# Tuning a minibinder against a Rhodococcus PH domain

The surface this binder covered, on a PH (Pleckstrin Homology) domain-containing protein from Rhodococcus, ran from a short helix bearing two tryptophans across neighboring strands and loops, with lysine and arginine side chains at the far end. The binder was a helical miniprotein of 74 residues.

Target sequence: MAELKRSETDLNVTFTWWEALLVRRTELVIPRSSIARVDVLPGWTSEILGFRNGLVISKFLKVGTFTHPRGITRLVVMRRGEPLLRIVLRGQTAGDEFDELLISASNANDIGGVLQQVQQS

Starting binder: DDDLSPEDEALFLSVIDAASRRLRDSPEAQRRFVRLLEEVAEAYEEAAKLGREARRQVVLRFVEQVRSLIAENQ

A model of the two together, with the target as the first chain:
């Protein structure tokens, strides 16, 4: 399962080796300044993600890149039974691959709470 | 439609975690595991059309296959 770590300036997502093969990276480093909104969900979301480039095991696991017909691209590493962190990214940074991240992690509640407090008005 | 029992769900997810830990240092076993993941994803989708018992059998077969792969690589 992916691991979330934060610093003063970044949110780091580290993937397991099998997740990394599916998302084509071992780590994703997200500047905290690029985060527009953070949502913490108690678990699995049924949101329609669009066209799949990855692995889906219905109701248990989604790992990959998903592109909604409206053009929203999401990196998804989602696992049933774990809290889910939804990260909405600002679209102003050139070269951004993703509009949103959906990451299951055991510490998603803790990380999300900290990020939401910093982001609130 | 019925989902898997909590016990079968926990078993399914736990064997993926075990493979993640145990196969970290074997590229050949890693490729085999990713193939097993892809196969179970297809089989589970088809079994979902048939009912809970068919889904359970897909999961149990996957668990057996992964445990065998882990044992071969110890």

At the outset, the binder's first two helices lay against the target's Trp17, Trp18, Leu55, Ile57 and Phe60, while acidic binder residues paired with the target's Lys59, Arg79 and Arg80. Each mutant was built on the best design so far, called the template, and compared with it. Every structure and binding effect here is a model prediction, and experiments might show something different.

## Leu37Lys + Glu38His

Compared with the template, Leu37Lys + Glu38His was predicted to reduce affinity sharply. In the binder's second helix, Leu37 had rested on the target's Trp18 and Leu55, while Glu38 only grazed Leu55. The mutant could not be placed reliably on the target. Putting a charge against two hydrophobic side chains was a plausible cause, though the histidine may have contributed.

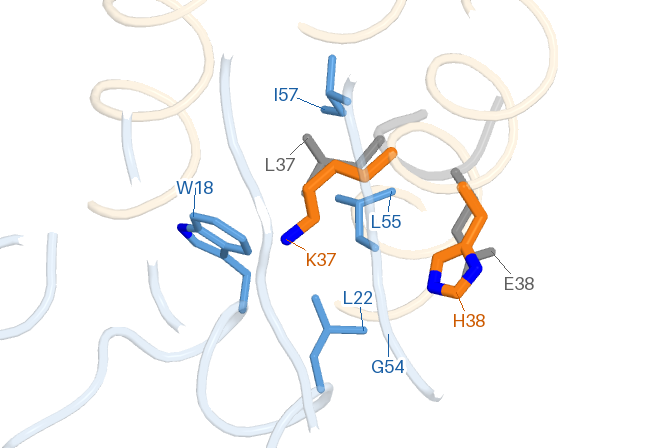
Leu37Lys + Glu38His, with old side chains in gray, new ones in orange, and target residues including Trp18 and Leu55 in blue. The close-ups each come from a single predicted structure, whose polar contacts are dashed; the text counts only contacts that most of the models share.

## Val34Ile + Glu38Phe

Placed in the template, Val34Ile + Glu38Phe shifted predicted binding favorably. Both original residues had made only glancing contact. Now Ile34 reached the target's Trp18 and Leu21, and Phe38 lay across its Leu22, Gly54 and Leu55. Larger nonpolar side chains probably suited this greasy patch, where a glutamate had little to offer. The pair was carried forward as the new template.

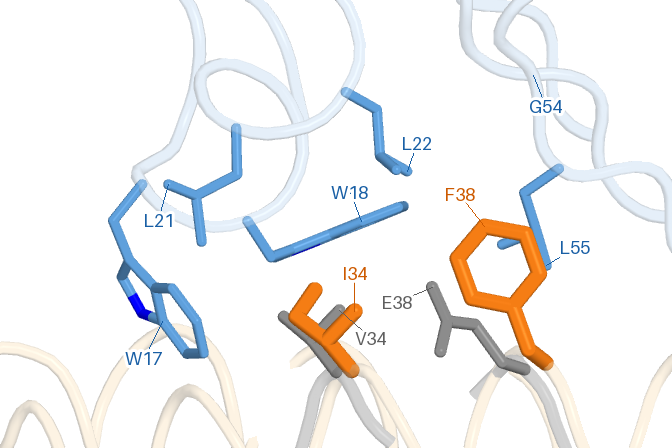
Val34Ile + Glu38Phe beside the target's Trp18, Leu21, Leu22, Gly54 and Leu55.

## Ile16Gly + Phe38Tyr

With Ile16Gly + Phe38Tyr, the binder's engagement was expected to be severely impaired, and no dependable docking emerged. Glycine removed the first-helix side chain that had leaned on the target's Trp18, and it also tends to destabilize helices. Tyrosine added a hydroxyl to the ring that had covered the target's Leu22, Gly54 and Leu55. Either could have been costly.

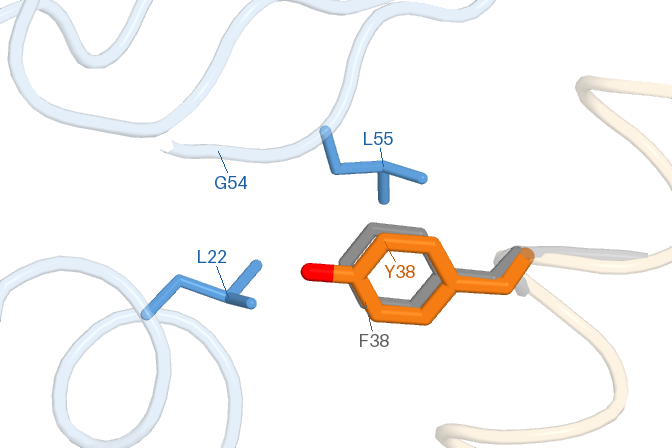
Phe38Tyr near the target's Leu22, Gly54 and Leu55.

## Asp3Glu + Leu4Pro + Glu9Phe + Arg24Phe

These four swaps were computed to weaken binding. Glu3 formed a salt bridge with the target's Arg80, where Asp3 had paired with Lys59. Pro4 and Phe9 both touched the target's Lys59 and Phe60, but position 9 gave up its bridge to Arg80. Phe24 sat on the target's Trp17, as the arginine had. Elsewhere, the binder's Ala41 and Val59 gained packing while its Tyr44 left the target's Ile57. This mix of gains and losses offered no clear explanation.

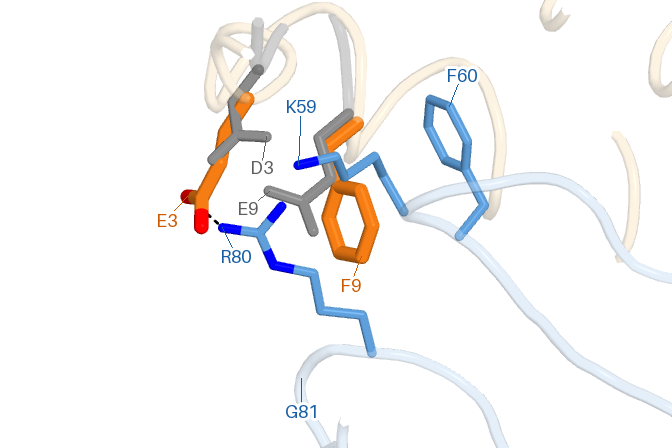
Glu9Phe and Asp3Glu around the target's Lys59, Phe60 and Arg80.

## Ala41Leu + Tyr44Val

For the Ala41Leu + Tyr44Val mutant, predicted affinity declined steeply. Leu41 settled on the target's Leu55, which the alanine had only brushed. Farther along the second helix, Tyr44 had covered the target's Ile57 and Phe60, whereas Val44 scarcely reached Ile57 and Ser58. Valine was probably too short to stand in for a ring, although the leucine may have shared the blame.

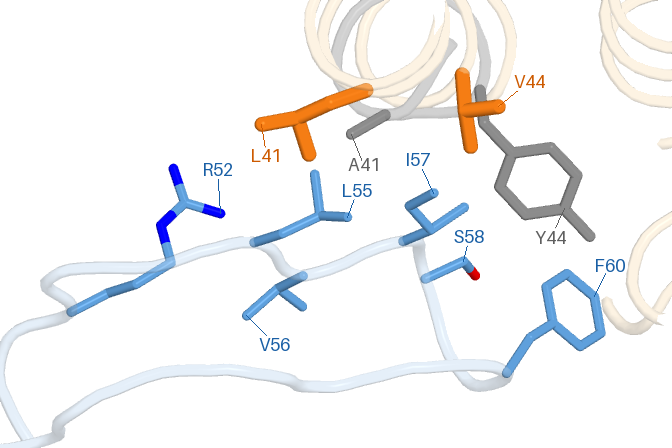
Ala41Leu + Tyr44Val facing the target's Leu55, Ile57, Ser58 and Phe60.

## Ser20Tyr + Ile34Phe

Relative to the template, Ser20Tyr + Ile34Phe was predicted to lower affinity greatly. Tyr20, in the first helix, kept a backbone hydrogen bond with the target's Trp17 and added packing against Thr16 and Trp17. Phe34 held on to the target's Leu21 but exchanged Trp18 for Leu22. Losing the Trp18 contact may have mattered, or two new rings may have been too bulky around the target's helix.

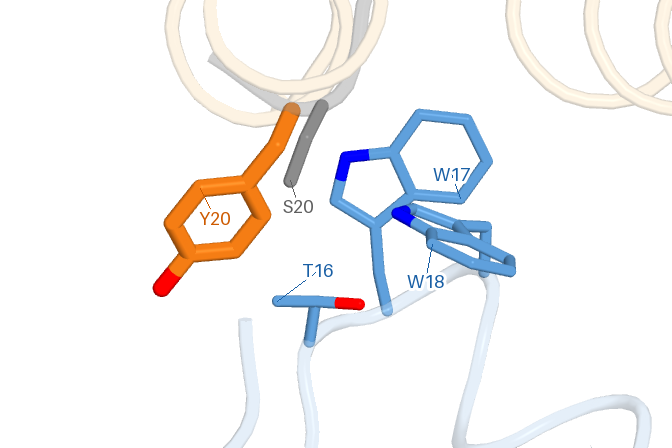
Ser20Tyr next to the target's Thr16, Trp17 and Trp18.

## Arg24Leu

Introducing Arg24Leu left modelled binding about where it was. From the loop after the binder's first helix, both side chains lay against the target's Trp17. An arginine's long hydrocarbon stem can pack much as leucine does, so the charge appeared dispensable here. The template kept its arginine.

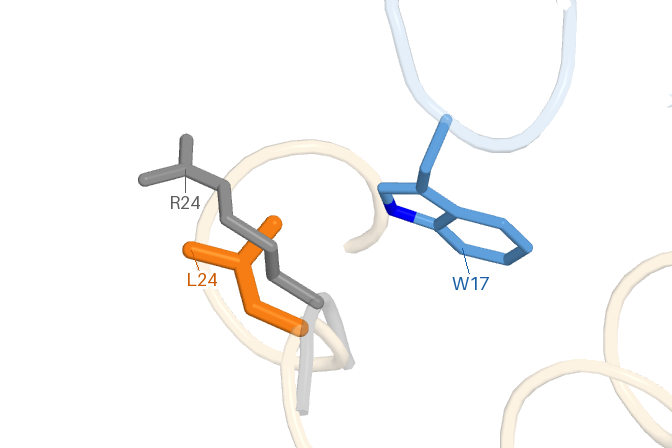
Arg24Leu alongside the target's Trp17.

## Leu13Phe

With Leu13Phe, engagement with the target was expected to be enhanced. Leu13, in the first helix, had rested only on the target's Arg79. Phenylalanine retained that contact and extended to the target's Phe60 and Leu61. A broad ring can lie along an arginine while also meeting hydrophobic neighbors, which likely explained the gain. This swap, made on its own, joined the template.

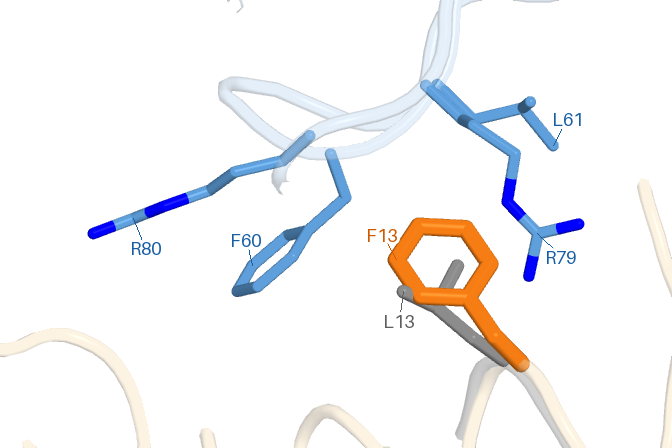
Leu13Phe among the target's Phe60, Leu61, Arg79 and Arg80.

## Ala10Ser + Ser20Ala

The computed result for Ala10Ser + Ser20Ala was essentially unaltered binding. Binder position 10 had no lasting contact with the target as either residue, and Ala20 preserved the backbone hydrogen bond with the target's Trp17. With the contacts effectively unchanged, neither swap was adopted.

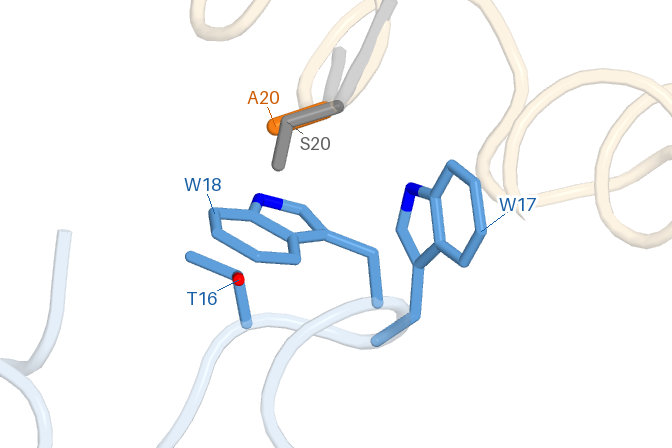
Ser20Ala near the target's Thr16, Trp17 and Trp18.

## Ser20Ala

For Ser20Ala alone, predicted affinity held about steady. The backbone hydrogen bond with the target's Trp17 again survived, indicating that it did not need the serine hydroxyl. Either small residue seemed to fit, and the template retained serine.

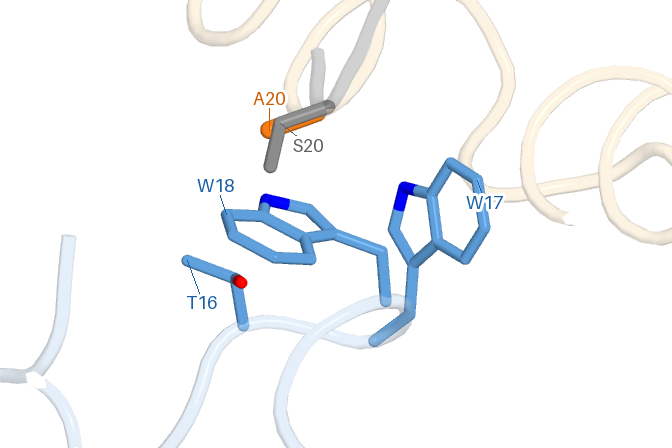
Ser20Ala on its own, with the target's Thr16, Trp17 and Trp18.

## Leu4Phe + Ala41Leu

Against the template, Leu4Phe + Ala41Leu was predicted to reduce affinity. In the binder's opening loop, Phe4 met the target's Phe60 just as leucine had. Leu41 pressed on the target's Leu55 and Ile57, but the binder's Phe38 lost touch with Gly54. The larger residue at 41 may have propped the second helix away from the strand, a reading consistent with the earlier Leu41 mutant but never tested in isolation.

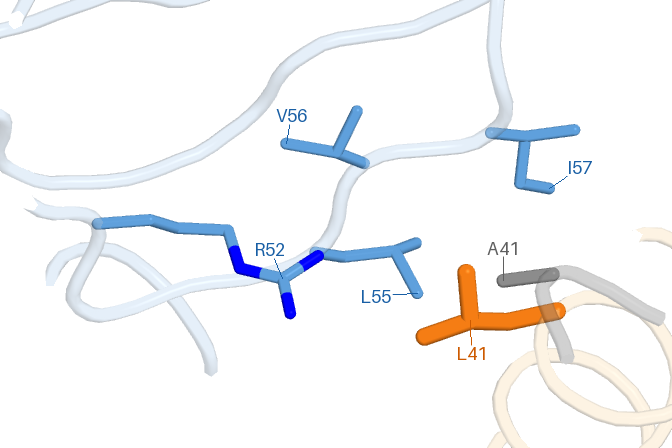
Ala41Leu opposite the target's Leu55, Val56 and Ile57.

## Glu9Gln + Phe33Ile + Leu37Trp + Phe38Tyr

Added to the template, these swaps produced a large unfavorable shift in predicted binding. Gln9 lost the salt bridge to the target's Arg80 and only skimmed Arg80 and Phe60. Ile33 and Trp37 both gave up the target's Trp18, as did the unchanged Ile34, and Tyr38 no longer reached the target's Leu22. The binder's Val40 picked up Ile57, but the second helix's retreat from Trp18 probably outweighed that.

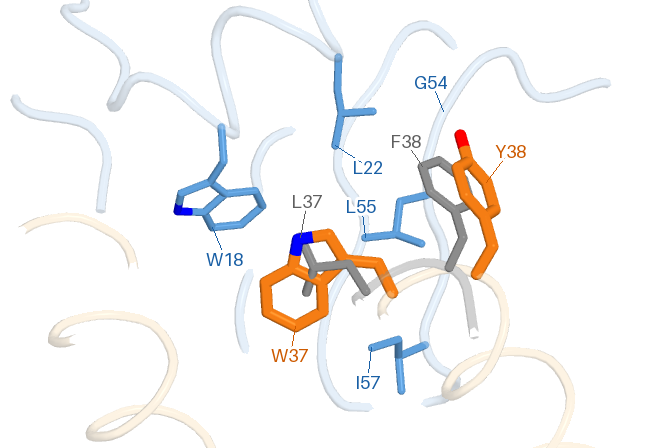
Phe38Tyr and Leu37Trp by the target's Trp18, Leu22, Gly54 and Leu55.

## Phe12Gln + Leu37Glu

A binder carrying Phe12Gln + Leu37Glu was expected to engage the target far more poorly, and its position became uncertain. Phe12 had covered the target's Ile57, and Leu37 its Trp18 and Leu55. Polar replacements would be costly to bury against those residues, so each helix probably lost a hydrophobic foothold.

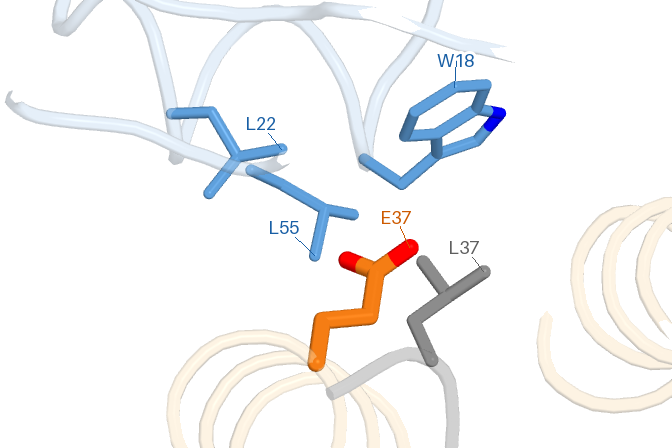
Leu37Glu near the target's Trp18, Leu22 and Leu55.

## Ala19Ser + Leu37Ile

Computed binding for Ala19Ser + Leu37Ile was much the same as the template's. Ile37 maintained contact with the target's Trp18 and Leu55, suggesting that a nonpolar residue of similar size could do leucine's job. Ser19 made a backbone hydrogen bond with the target's Trp17, and the binder's Ser20 and Leu23 gained contacts nearby. Those additions brought no evident benefit, and the template stood.

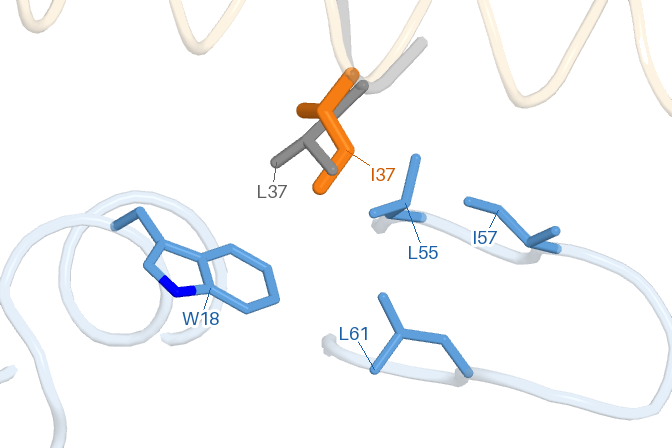
Leu37Ile with the target's Trp18, Leu55, Ile57 and Leu61.

## Asp2Ile + Glu9Leu + Tyr44Trp + Val63Ile

For this four-swap mutant, predicted affinity improved. Ile2 lay against the target's Lys59 and Arg80, where aspartate had found no stable partner. Leu9 kept packing against the target's Phe60 and Arg80, without the salt bridge. Trp44 covered the target's Ile57 and Phe60 and hydrogen-bonded to the backbone of Ser58. Position 63, in the third helix, still made no regular contact.

Elsewhere, the binder's Asp1 and Glu45 gained hydrogen bonds with Lys59 and Ser58 respectively, its Phe12 reached Phe60, and its Asp3 lost a bridge to Lys59. Packing and hydrogen bonds apparently more than repaid two salt bridges, though no single swap could be credited. All four entered the template.

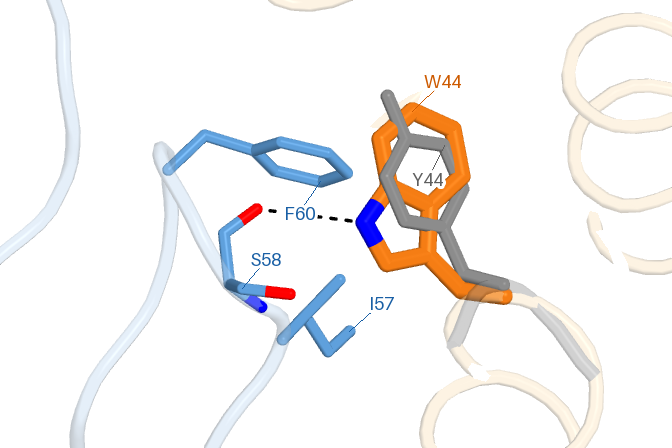
Tyr44Trp beside the target's Ile57, Ser58 and Phe60.

## Ile2Arg + Leu23Ile + Arg24Asn + Ala41Gln

Compared with the template, this combination was predicted to cut affinity heavily. None of the four new residues held a consistent contact. Position 2 lost the target's Lys59 and Arg80, which would tend to repel an arginine. Positions 23 and 24 left the target's Trp17, and position 41 lost its light touch on Leu55, Val56 and Ile57. The binder's Phe12 also came off Ile57, and the hydrogen bonds from Asp1 to Lys59 and from Glu45 to the Ser58 backbone disappeared. Such scattered losses suggested that the whole binder had shifted.

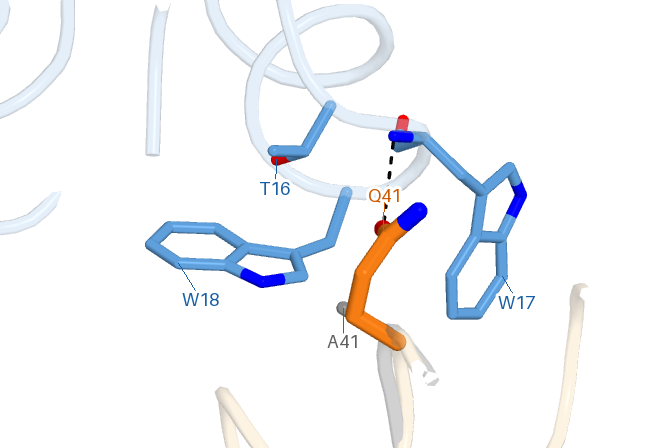
Ala41Gln, with the old binder overlaid on the new pose and the target's Thr16, Trp17 and Trp18 drawn.

## What this target wants from a binder

The best design overall carried Asp2Ile + Glu9Leu + Leu13Phe + Val34Ile + Glu38Phe + Tyr44Trp + Val63Ile. It was predicted to bind far better than the starting design, with a confidently modelled interface.

Final binder: DIDLSPEDLALFFSVIDAASRRLRDSPEAQRRFIRLLFEVAEAWEEAAKLGREARRQVVLRFIEQVRSLIAENQ

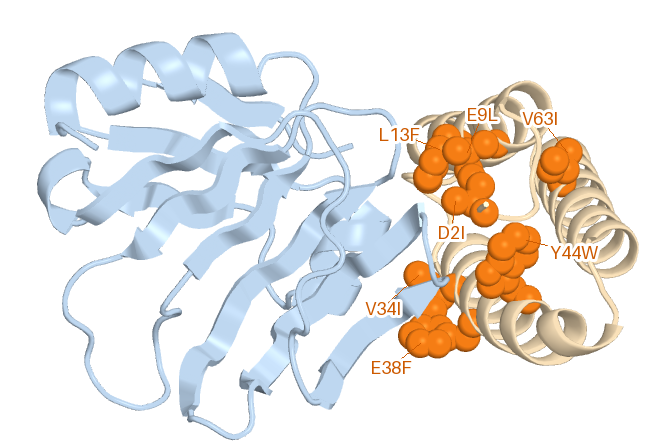
The final complex, with the target in pale blue, the binder in pale orange, and side chains that differ from the start as orange spheres.

Around the target's helix, the predictions favored closely fitted nonpolar side chains. The binder's Ile16, Phe33, Ile34 and Leu37 surrounded the target's Trp18, with isoleucine also tolerated at 37, while Phe38 covered Leu22, Gly54 and Leu55. Near the target's Trp17, serine or alanine served at binder position 20, and arginine or leucine at 24.

Toward the target's Ile57 and Phe60, the predictions favored rings at binder positions 12, 13 and 44, with Phe13 the only gain traced to a single swap. At the basic edge, the binder's Ile2 and Leu9 packed against Arg80 without any charge pairing, while its Asp17 retained a salt bridge to Arg79.

The changes to avoid were all seen in combinations, so each remains a suspect only. They included charge or great bulk at 37, glutamine at 12, glycine at 16, tyrosine at 38, large rings at 20 and 34, a short side chain at 44, arginine at 2, and leucine or glutamine in place of Ala41. Overall, the predictions favored extending hydrophobic contact while keeping the packing around the target's Trp18 intact.